The target is a bacterial nucleotidyl transferase of the AbiEii/AbiGii toxin family: MRGSLFPPERRILTPKARSAFELSVECRTLAEPELYAGKFCAALDRQHPRDLFDVLLFFRQEILDDTLRKAFIVYLICNDRPLVELLNPGLIDTRPVFETEFRDMAFVAVTCEELEEARKTLIARIAQDLTLAERQFLLSVKEGKPQWDLLGLEGVQNLPAVQWKLLNIGRMAPAKHRQAVQKLRDYLGV

The starting design was this 66-residue minibinder: SEKEEIKRFLKRVAEANDKGDSSFLPNLSSGDFLVTWDDFDDIGYLRVTIIDVEDGETITIDFPLD

Here is the predicted structure of the unmutated complex.
């Protein structure tokens, strides 16, 4: 996605880094809703323990609000994966990667089960929090006739990744397209 | 020291970010960029992500906090 969905924010170096380096610099950064929208999509896509740990920390410290939810919806429709595969993913066994790549990186005792529970929470919270309008919007995107007014954000239709997604949907064989639409409709309950 | 080198680099990133000029960074076109600061509570690293505004090219650098 070129540029940013929201205005960049100026943020100083994180508290731990400020202490460690005795330095307080600031930069223009991704707006926080965009940062977490990306983290959620990565977690649902590859389900790596590192991504799930970020999700765990998010739910301990933050609230999934309307702004973040809408940013997440934009990140969903910019993703190469089918919408339903991100929203209702097949669960990957995280234990092999946890044992080989993640366990020794954390100084706090975090179990594989806690990471998998964080994944479950993310999937459930998104399903619970999507509004009727947002569900209808997502379906309209999959139908190839997006109803942008249902999203409530400006300029999303102009994003190159969105245009690419719509082109690919338009190229689907009719029978596969109908099946994919029905699968998403069944998930969304619209 | 390693900490002093990291400190110098972070200052340079912030200065370049204010100017919108990534030319000191390898592998990025000269131009504007955004930064994300991220520390993972229990792994002891600061992750710096630098994102080229024009093409979305990304550099990720991890710095030890200890």
């Amino acid at each position: 996605m070129r540029g940013s969905l929201f205005p960049p924010e100026r943020r100083i170096l994180t508290p731990k880094a400020r202490s460690a380096f005795e330095l307080s610099v600031e930069c223009r950064t991704l707006a926080e809703p965009e940062l977490y929208a990306g983290k959620f999509c990565a977690a649902l896509d590859r389900q790596h323990p590192r991504d799930l740990f970020d999700v765990l920390l998010f739910f301990r410290q933050e609230i999934l609000d309307d702004t973040l939810r809408k940013a997440f919806i934009v990140y969903l429709i910019c993703n190469d994966r089918p919408l339903v595969e991100l929203l209702n993913p097949g669960l990957i066994d995280t234990r092999p990667v946890f044992e080989t790549e993640f366990r020794d990186m954390a100084f706090v005792a975090v179990t594989c089960e806690e990471l998998e529970e964080a994944r479950k929470t993310l999937i459930a919270r998104i399903a619970q929090d999507l509004t009727l309008a947002e569900r209808q919007f997502l379906l309209s995107v999959k139908e190839g006739k997006p109803q942008w007014d249902l999203l409530g954000l400006e300029g999303v239709q102009n994003l190159p990744a969105v245009q690419w997604k719509l082109l690919n949907i338009g190229r689907m064989a009719p029978a596969k397209h109908r099946q994919a639409v029905q699968k998403l409709r069944d998930y969304l309950g619209v | 020291s390693e900490k002093e080198e990291i400190k110098r680099f972070l200052k340079r990133v912030a200065e370049a970010n204010d100017k919108g000029d990534s030319s000191f960074l390898p592998n990025l076109s000269s131009g504007d960029f955004l930064v994300t600061w991220d520390d993972f509570d229990d792994i002891g690293y600061l992750r710096v992500t630098i994102i080229d505004v024009e093409d979305g090219e990304t550099i990720t650098i991890d710095f030890p906090l200890d």

The binder's first helix lay across the target's Phe21, Leu23 and Val25. Its first strand paired with the target's backbone at Arg28 and ran on toward Leu35 and Lys39, while the following loop reached Met105 and Val108. Every structure and binding outcome here comes from computation, with nothing measured. Each candidate was made from, and compared with, the baseline: the best design up to that point. Substitutions always refer to the binder.

The first candidate combined Lys7Tyr, Leu10Phe and Ala14Met, at helix positions touching the target's Leu13 and the stretch from Phe21 to Val25. Binding was predicted to weaken sharply, and no reliable complex emerged. The bulkier side chains may have crowded the helix off this surface, though their effects cannot be separated.

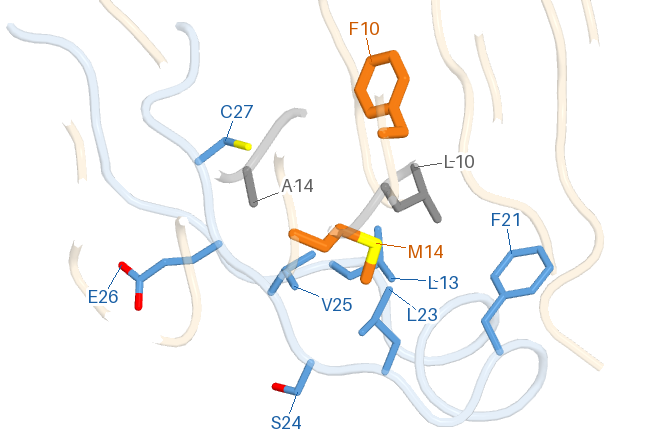
Ala14Met and Leu10Phe overlaid on the earlier pose near Leu13, Phe21 and Val25, with old side chains gray, new ones orange and target residues blue. The close-ups each come from a single predicted structure, whose polar contacts are dashed; the description keeps to bonds found in a majority of the models.

Phe40Gln, Asp42Gly and Leu65Thr came next. Phe40 had rested on the target's Asp54, Asp42 on Val108, and Leu65 on Ala17, Ala20 and Phe21. The trio was predicted to weaken binding greatly, leaving the binder's placement uncertain. Lost hydrophobic surface or a floppier loop could be responsible.

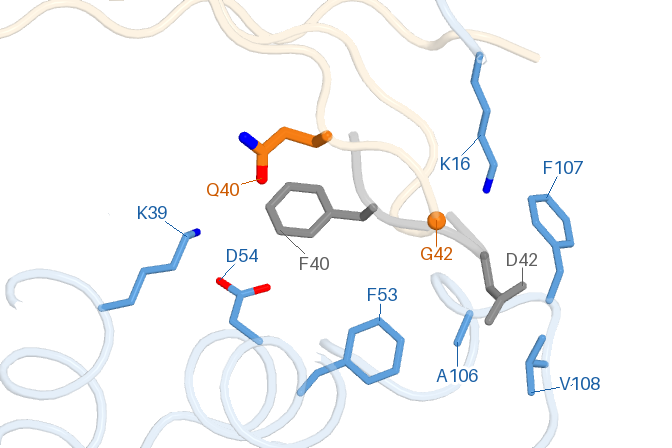
Phe40Gln and Asp42Gly on the earlier pose, near the target's Phe53, Asp54 and Val108.

Leu34Lys changed a first-strand residue that lay against the target's Pro8 and Arg28. Predicted binding fell steeply, with no dependable pose. Lysine probably suits this spot poorly because it trades nonpolar packing for a positive charge beside an arginine.

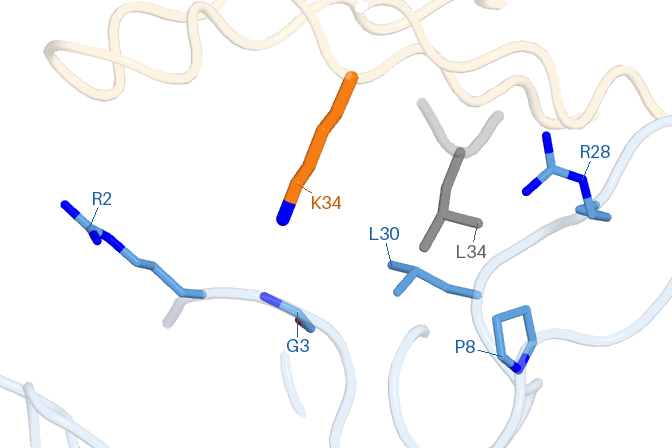
Leu34Lys on the earlier pose, beside the target's Pro8, Arg28 and Leu30.

Further along that strand, Asp39Phe replaced a residue that hydrogen-bonded to the target's Thr14 and touched Lys16. This was predicted to weaken binding severely, and the complex could not be modelled with confidence. A phenyl ring cannot keep that hydrogen bond and may be too large for the space.

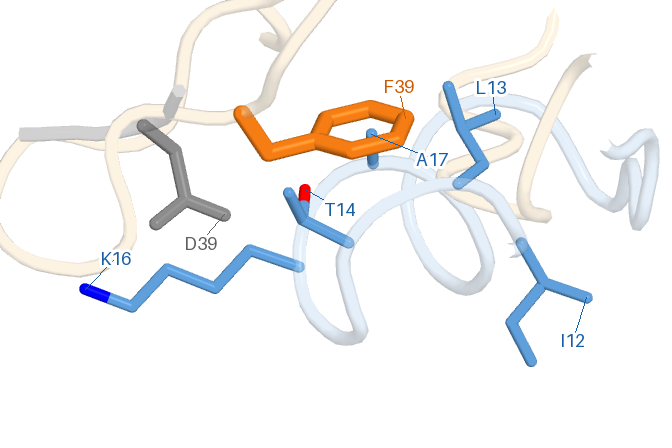
Asp39Phe on the earlier pose, near the target's Thr14 and Lys16.

Ile43Glu altered a loop residue packed against the target's Met105. The prediction was for weaker binding. Glutamate kept that contact and reached Phe53, but a charge between such oily neighbors is likely costly. The binder's Arg47 also ended up near the target's Lys39, bringing like charges together.

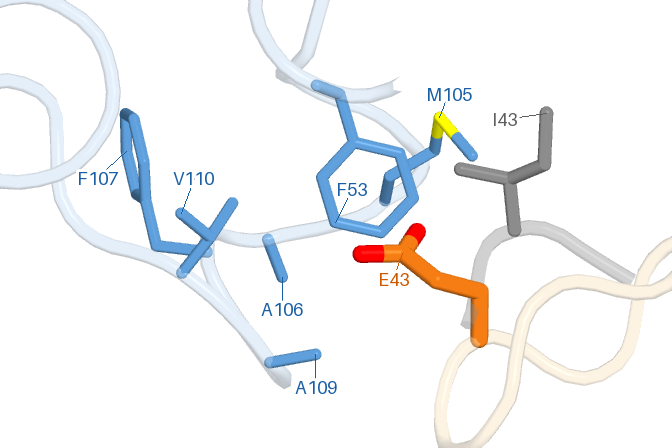
Ile43Glu beside the target's Phe53 and Met105.

Thr36Leu changed a strand residue touching the target's Leu35. Predicted binding stayed about the same, and threonine was retained. Leucine met the same partner, so its extra nonpolar bulk apparently added little.

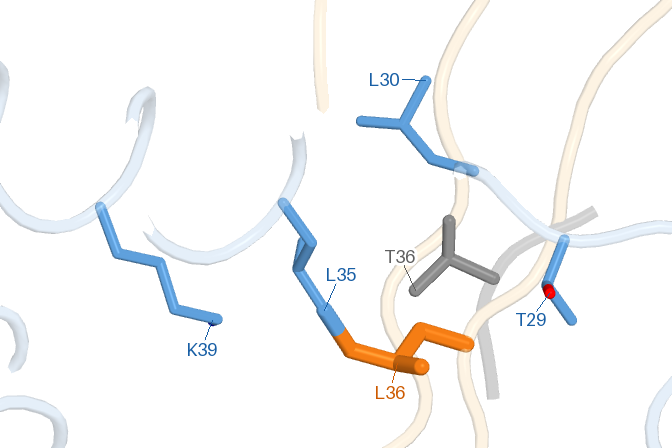
Thr36Leu near the target's Thr29, Leu30 and Leu35.

The next candidate carried Leu10Val, Lys11Glu and Leu46Met. Leu10 had contacted the target's Leu13, Phe21 and Leu23, Lys11 had leaned on Leu23, and Leu46 on Ala17. Together they were predicted to weaken binding drastically, without a trustworthy pose. Shortening Leu10 may have left a gap, but it was not tested alone.

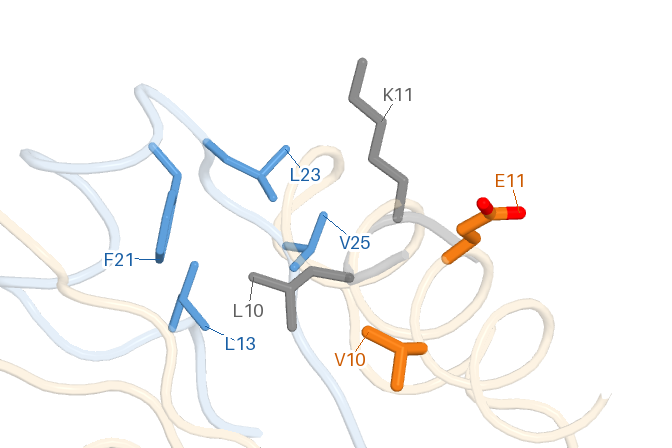
Leu10Val and Lys11Glu on the earlier pose, facing the target's Leu13, Phe21 and Leu23.

Trp37Phe shrank a ring that sat among the target's Arg11, Leu13, Val25 and Cys27 and hydrogen-bonded to the Arg11 backbone. Little change in binding was predicted, so the baseline stood. Phenylalanine gave up the hydrogen bond but packed on Ile12, Leu13 and Cys27, suggesting that either aromatic ring can serve.

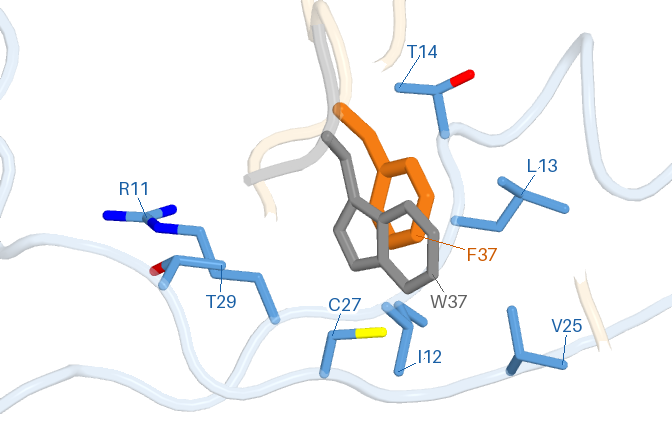
Trp37Phe among the target's Arg11, Ile12, Leu13 and Cys27.

Lys3Met, Asn17Glu and Asp42Tyr were tried together. Lys3 had touched the target's Phe21, Asp42 had touched Val108, and Asn17 had packed on Cys27 and hydrogen-bonded with Arg28. Modelled binding was far weaker, and no convincing arrangement was found. Glutamate may have disrupted the asparagine's bonding, although the other substitutions could have contributed.

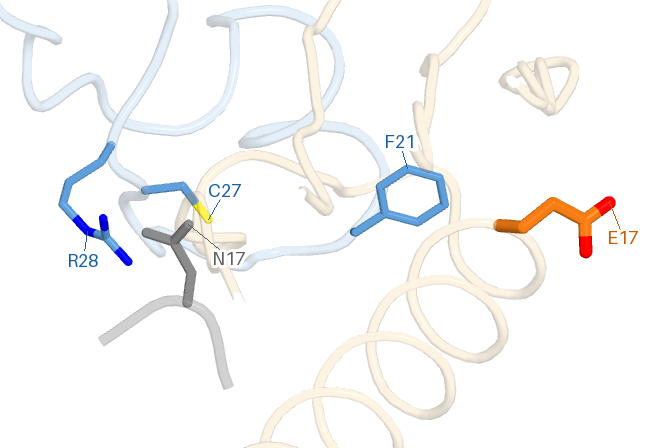
Asn17Glu on the earlier pose, near the target's Cys27 and Arg28.

Asp38Gln neutralized a strand residue that formed a salt bridge with the target's Lys39. It was predicted to strengthen binding and became the baseline. Glutamine hydrogen-bonded to the target's Tyr36 instead, while the binder's Val35 gained a backbone bond to Leu30 and its Tyr45 met Phe107. The longer, neutral side chain may have let the strand settle more closely.

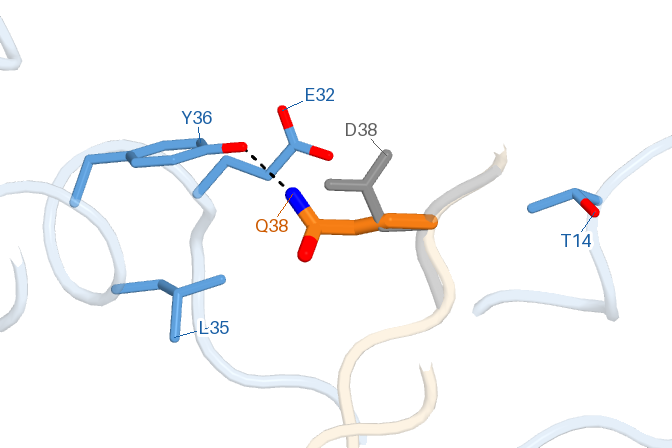
Asp38Gln near the target's Glu32, Leu35 and Tyr36, with the old binder overlaid on the new pose.

Back on the helix, Lys7Phe replaced a residue resting on the target's Leu23. A large loss of binding was predicted, with no credible pose. The earlier candidate containing Lys7Tyr had fared similarly, so this position may need a flexible chain rather than a rigid ring.

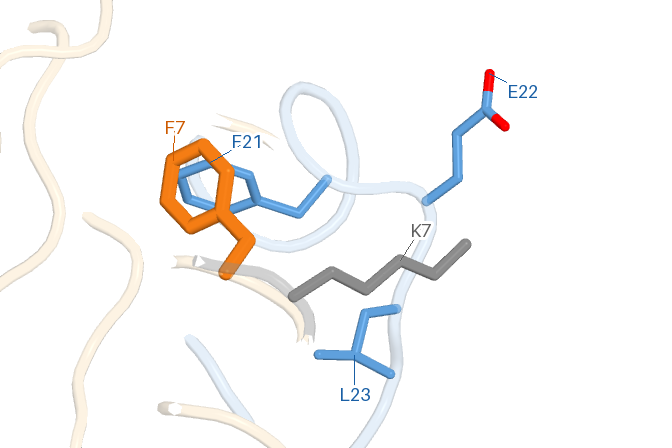
Lys7Phe on the earlier pose, beside the target's Phe21, Glu22 and Leu23.

Asn17Gln added one methylene to the residue that packed on the target's Cys27 and Arg28 and hydrogen-bonded with the latter. This was predicted to weaken binding substantially. The packing and the bond to Arg28's backbone survived, but the bond from the binder's own backbone was lost. Perhaps only the shorter side chain lets the helix approach closely enough.

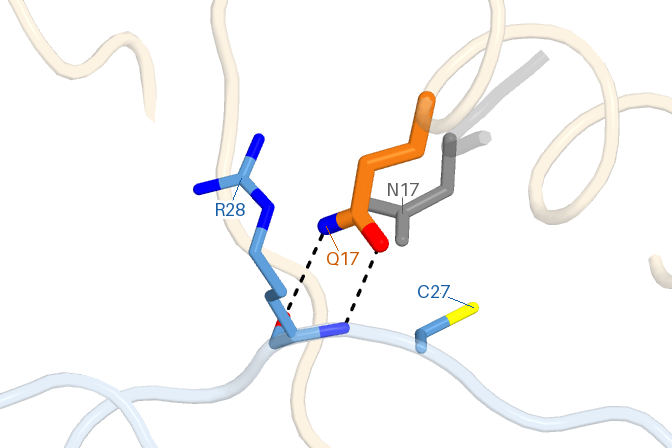
Asn17Gln against the target's Cys27 and Arg28.

Val35Gln changed a residue that touched the target's Cys27 and made backbone bonds to Arg28 and Leu30. Binding came out much weaker in the prediction. Glutamine kept the Cys27 and Arg28 contacts but lost the Leu30 bond. Valine's compact, branched shape favors strands and probably fits this nonpolar spot better.

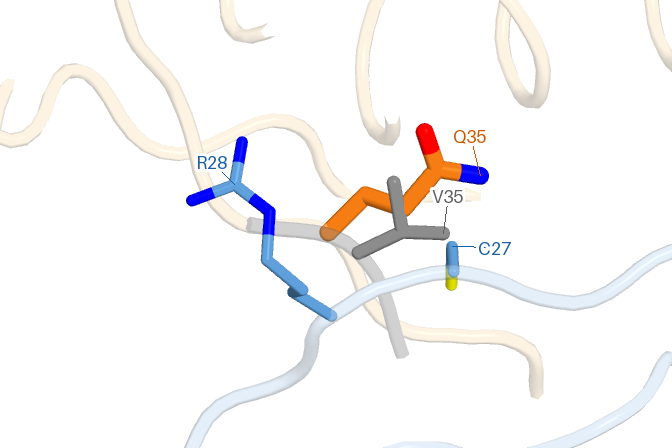
Val35Gln next to the target's Cys27 and Arg28.

Another candidate joined Leu34Phe, Trp37Phe and Tyr45Val. Leu34 lay on the target's Pro8, Arg28 and Leu30, Trp37 sat by Leu13 and Cys27, and Tyr45 touched Phe107. The set was predicted to strengthen binding, and all three were carried forward. Phe34 reached Ser4 as well as Pro8 and Leu30, Phe37 packed as it had when tried alone, and Val45 kept Phe107. The binder's Val35 exchanged its backbone bond to Leu30 for one to Thr29. Since Trp37Phe alone had been neutral, the gain plausibly involved the other substitutions.

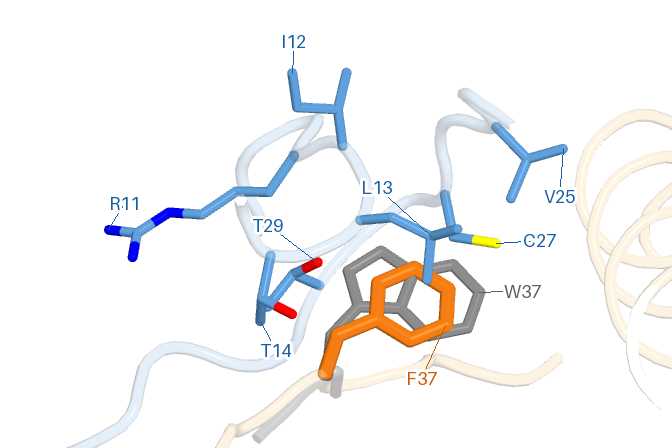
Trp37Phe amid the target's Ile12, Leu13, Val25 and Cys27.

Lys11Glu, Phe33Ile and Arg47Gln followed. Lys11 rested on the target's Leu23, Phe33 only grazed Arg28, and Arg47 formed a salt bridge with Asp54 while sitting close to Lys39. Stronger binding was predicted, making this the new baseline. Glu11 and Ile33 kept their predecessors' contacts, and Gln47 hydrogen-bonded to Asp54. Relief of the repulsion with Lys39 is a plausible but unisolated explanation. Glu11 was evidently tolerable here, pointing suspicion at Leu10Val or Leu46Met in the earlier trio.

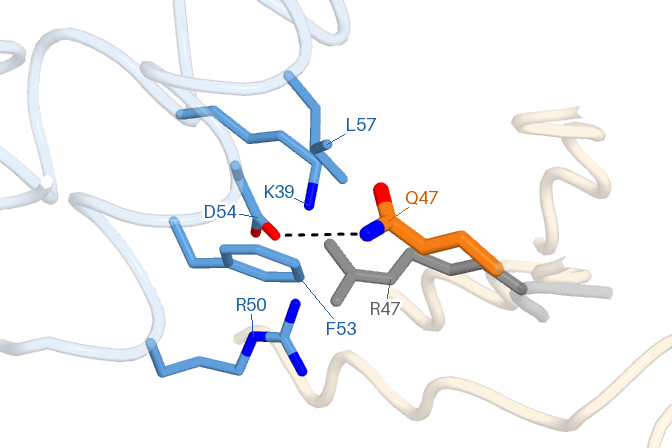
Arg47Gln near the target's Lys39, Arg50 and Asp54.

Ile6Val, Phe34Leu and Asp41Ser were then combined. Ile6 touched the target's Phe21, Phe34 covered Gly3, Ser4, Pro8, Thr29 and Leu30, and Asp41 brushed Lys16 and Gln61. The combination was predicted to weaken binding. Val6 and Ser41 changed little, but Leu34 no longer reached Gly3, Ser4 or Thr29, and the strand's hydrogen bonds to Thr29 disappeared. That hints at the ring's value without proving it.

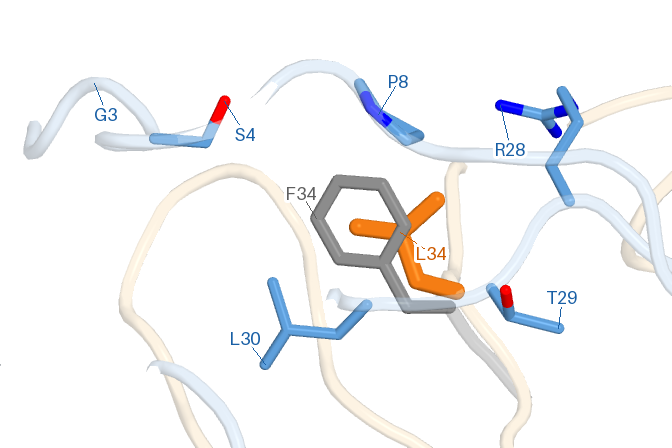
Phe34Leu among the target's Gly3, Ser4, Pro8 and Leu30.

Phe34Asp changed only the ring covering that patch from the target's Gly3 to Leu30. Predicted binding weakened. Aspartate formed a salt bridge with Arg28, but the packing vanished, as did a backbone bond between the binder's Val53 and the target's Gly3. Given the Leu34Lys result, nonpolar coverage seems to matter more here than either charge.

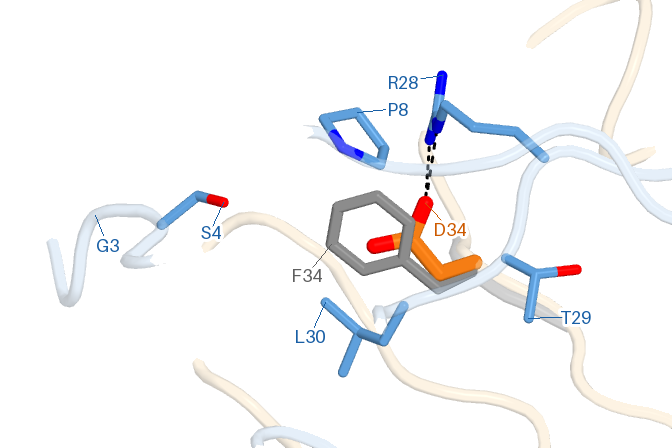
Phe34Asp near the target's Pro8, Arg28 and Leu30.

The best design overall carried Lys11Glu, Phe33Ile, Leu34Phe, Trp37Phe, Asp38Gln, Tyr45Val and Arg47Gln. It had a confidently modelled interface and was predicted to bind far more strongly than the start. Its sequence was: SEKEEIKRFLERVAEANDKGDSSFLPNLSSGDIFVTFQDFDDIGVLQVTIIDVEDGETITIDFPLD

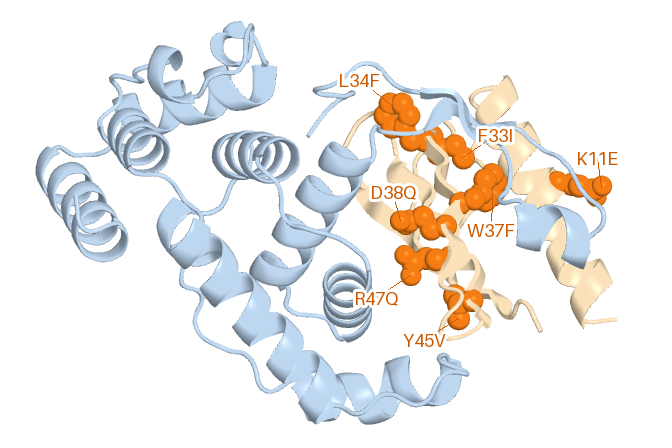
The final complex, with the target pale blue, the binder pale orange and side chains that differ from the start as orange spheres.

The predictions favor a binder whose first strand pairs with the target's backbone around Arg28 and Thr29. That strand does best with a large nonpolar side chain at 34, a compact valine at 35, an aromatic ring at 37, neutral glutamine at 38 and aspartate at 39 for the target's Thr14. Position 36 accepted threonine or leucine. On the helix, they favor flexible lysine at 7, short asparagine at 17 and, less certainly, leucine at 10. Beyond the strand, nonpolar isoleucine is preferred at 43, and glutamine at 47 may help beside the target's Lys39. They argue against rings at 7 or 39, longer side chains at 17 or 35, and charge at 34 or 43, even when a salt bridge is on offer.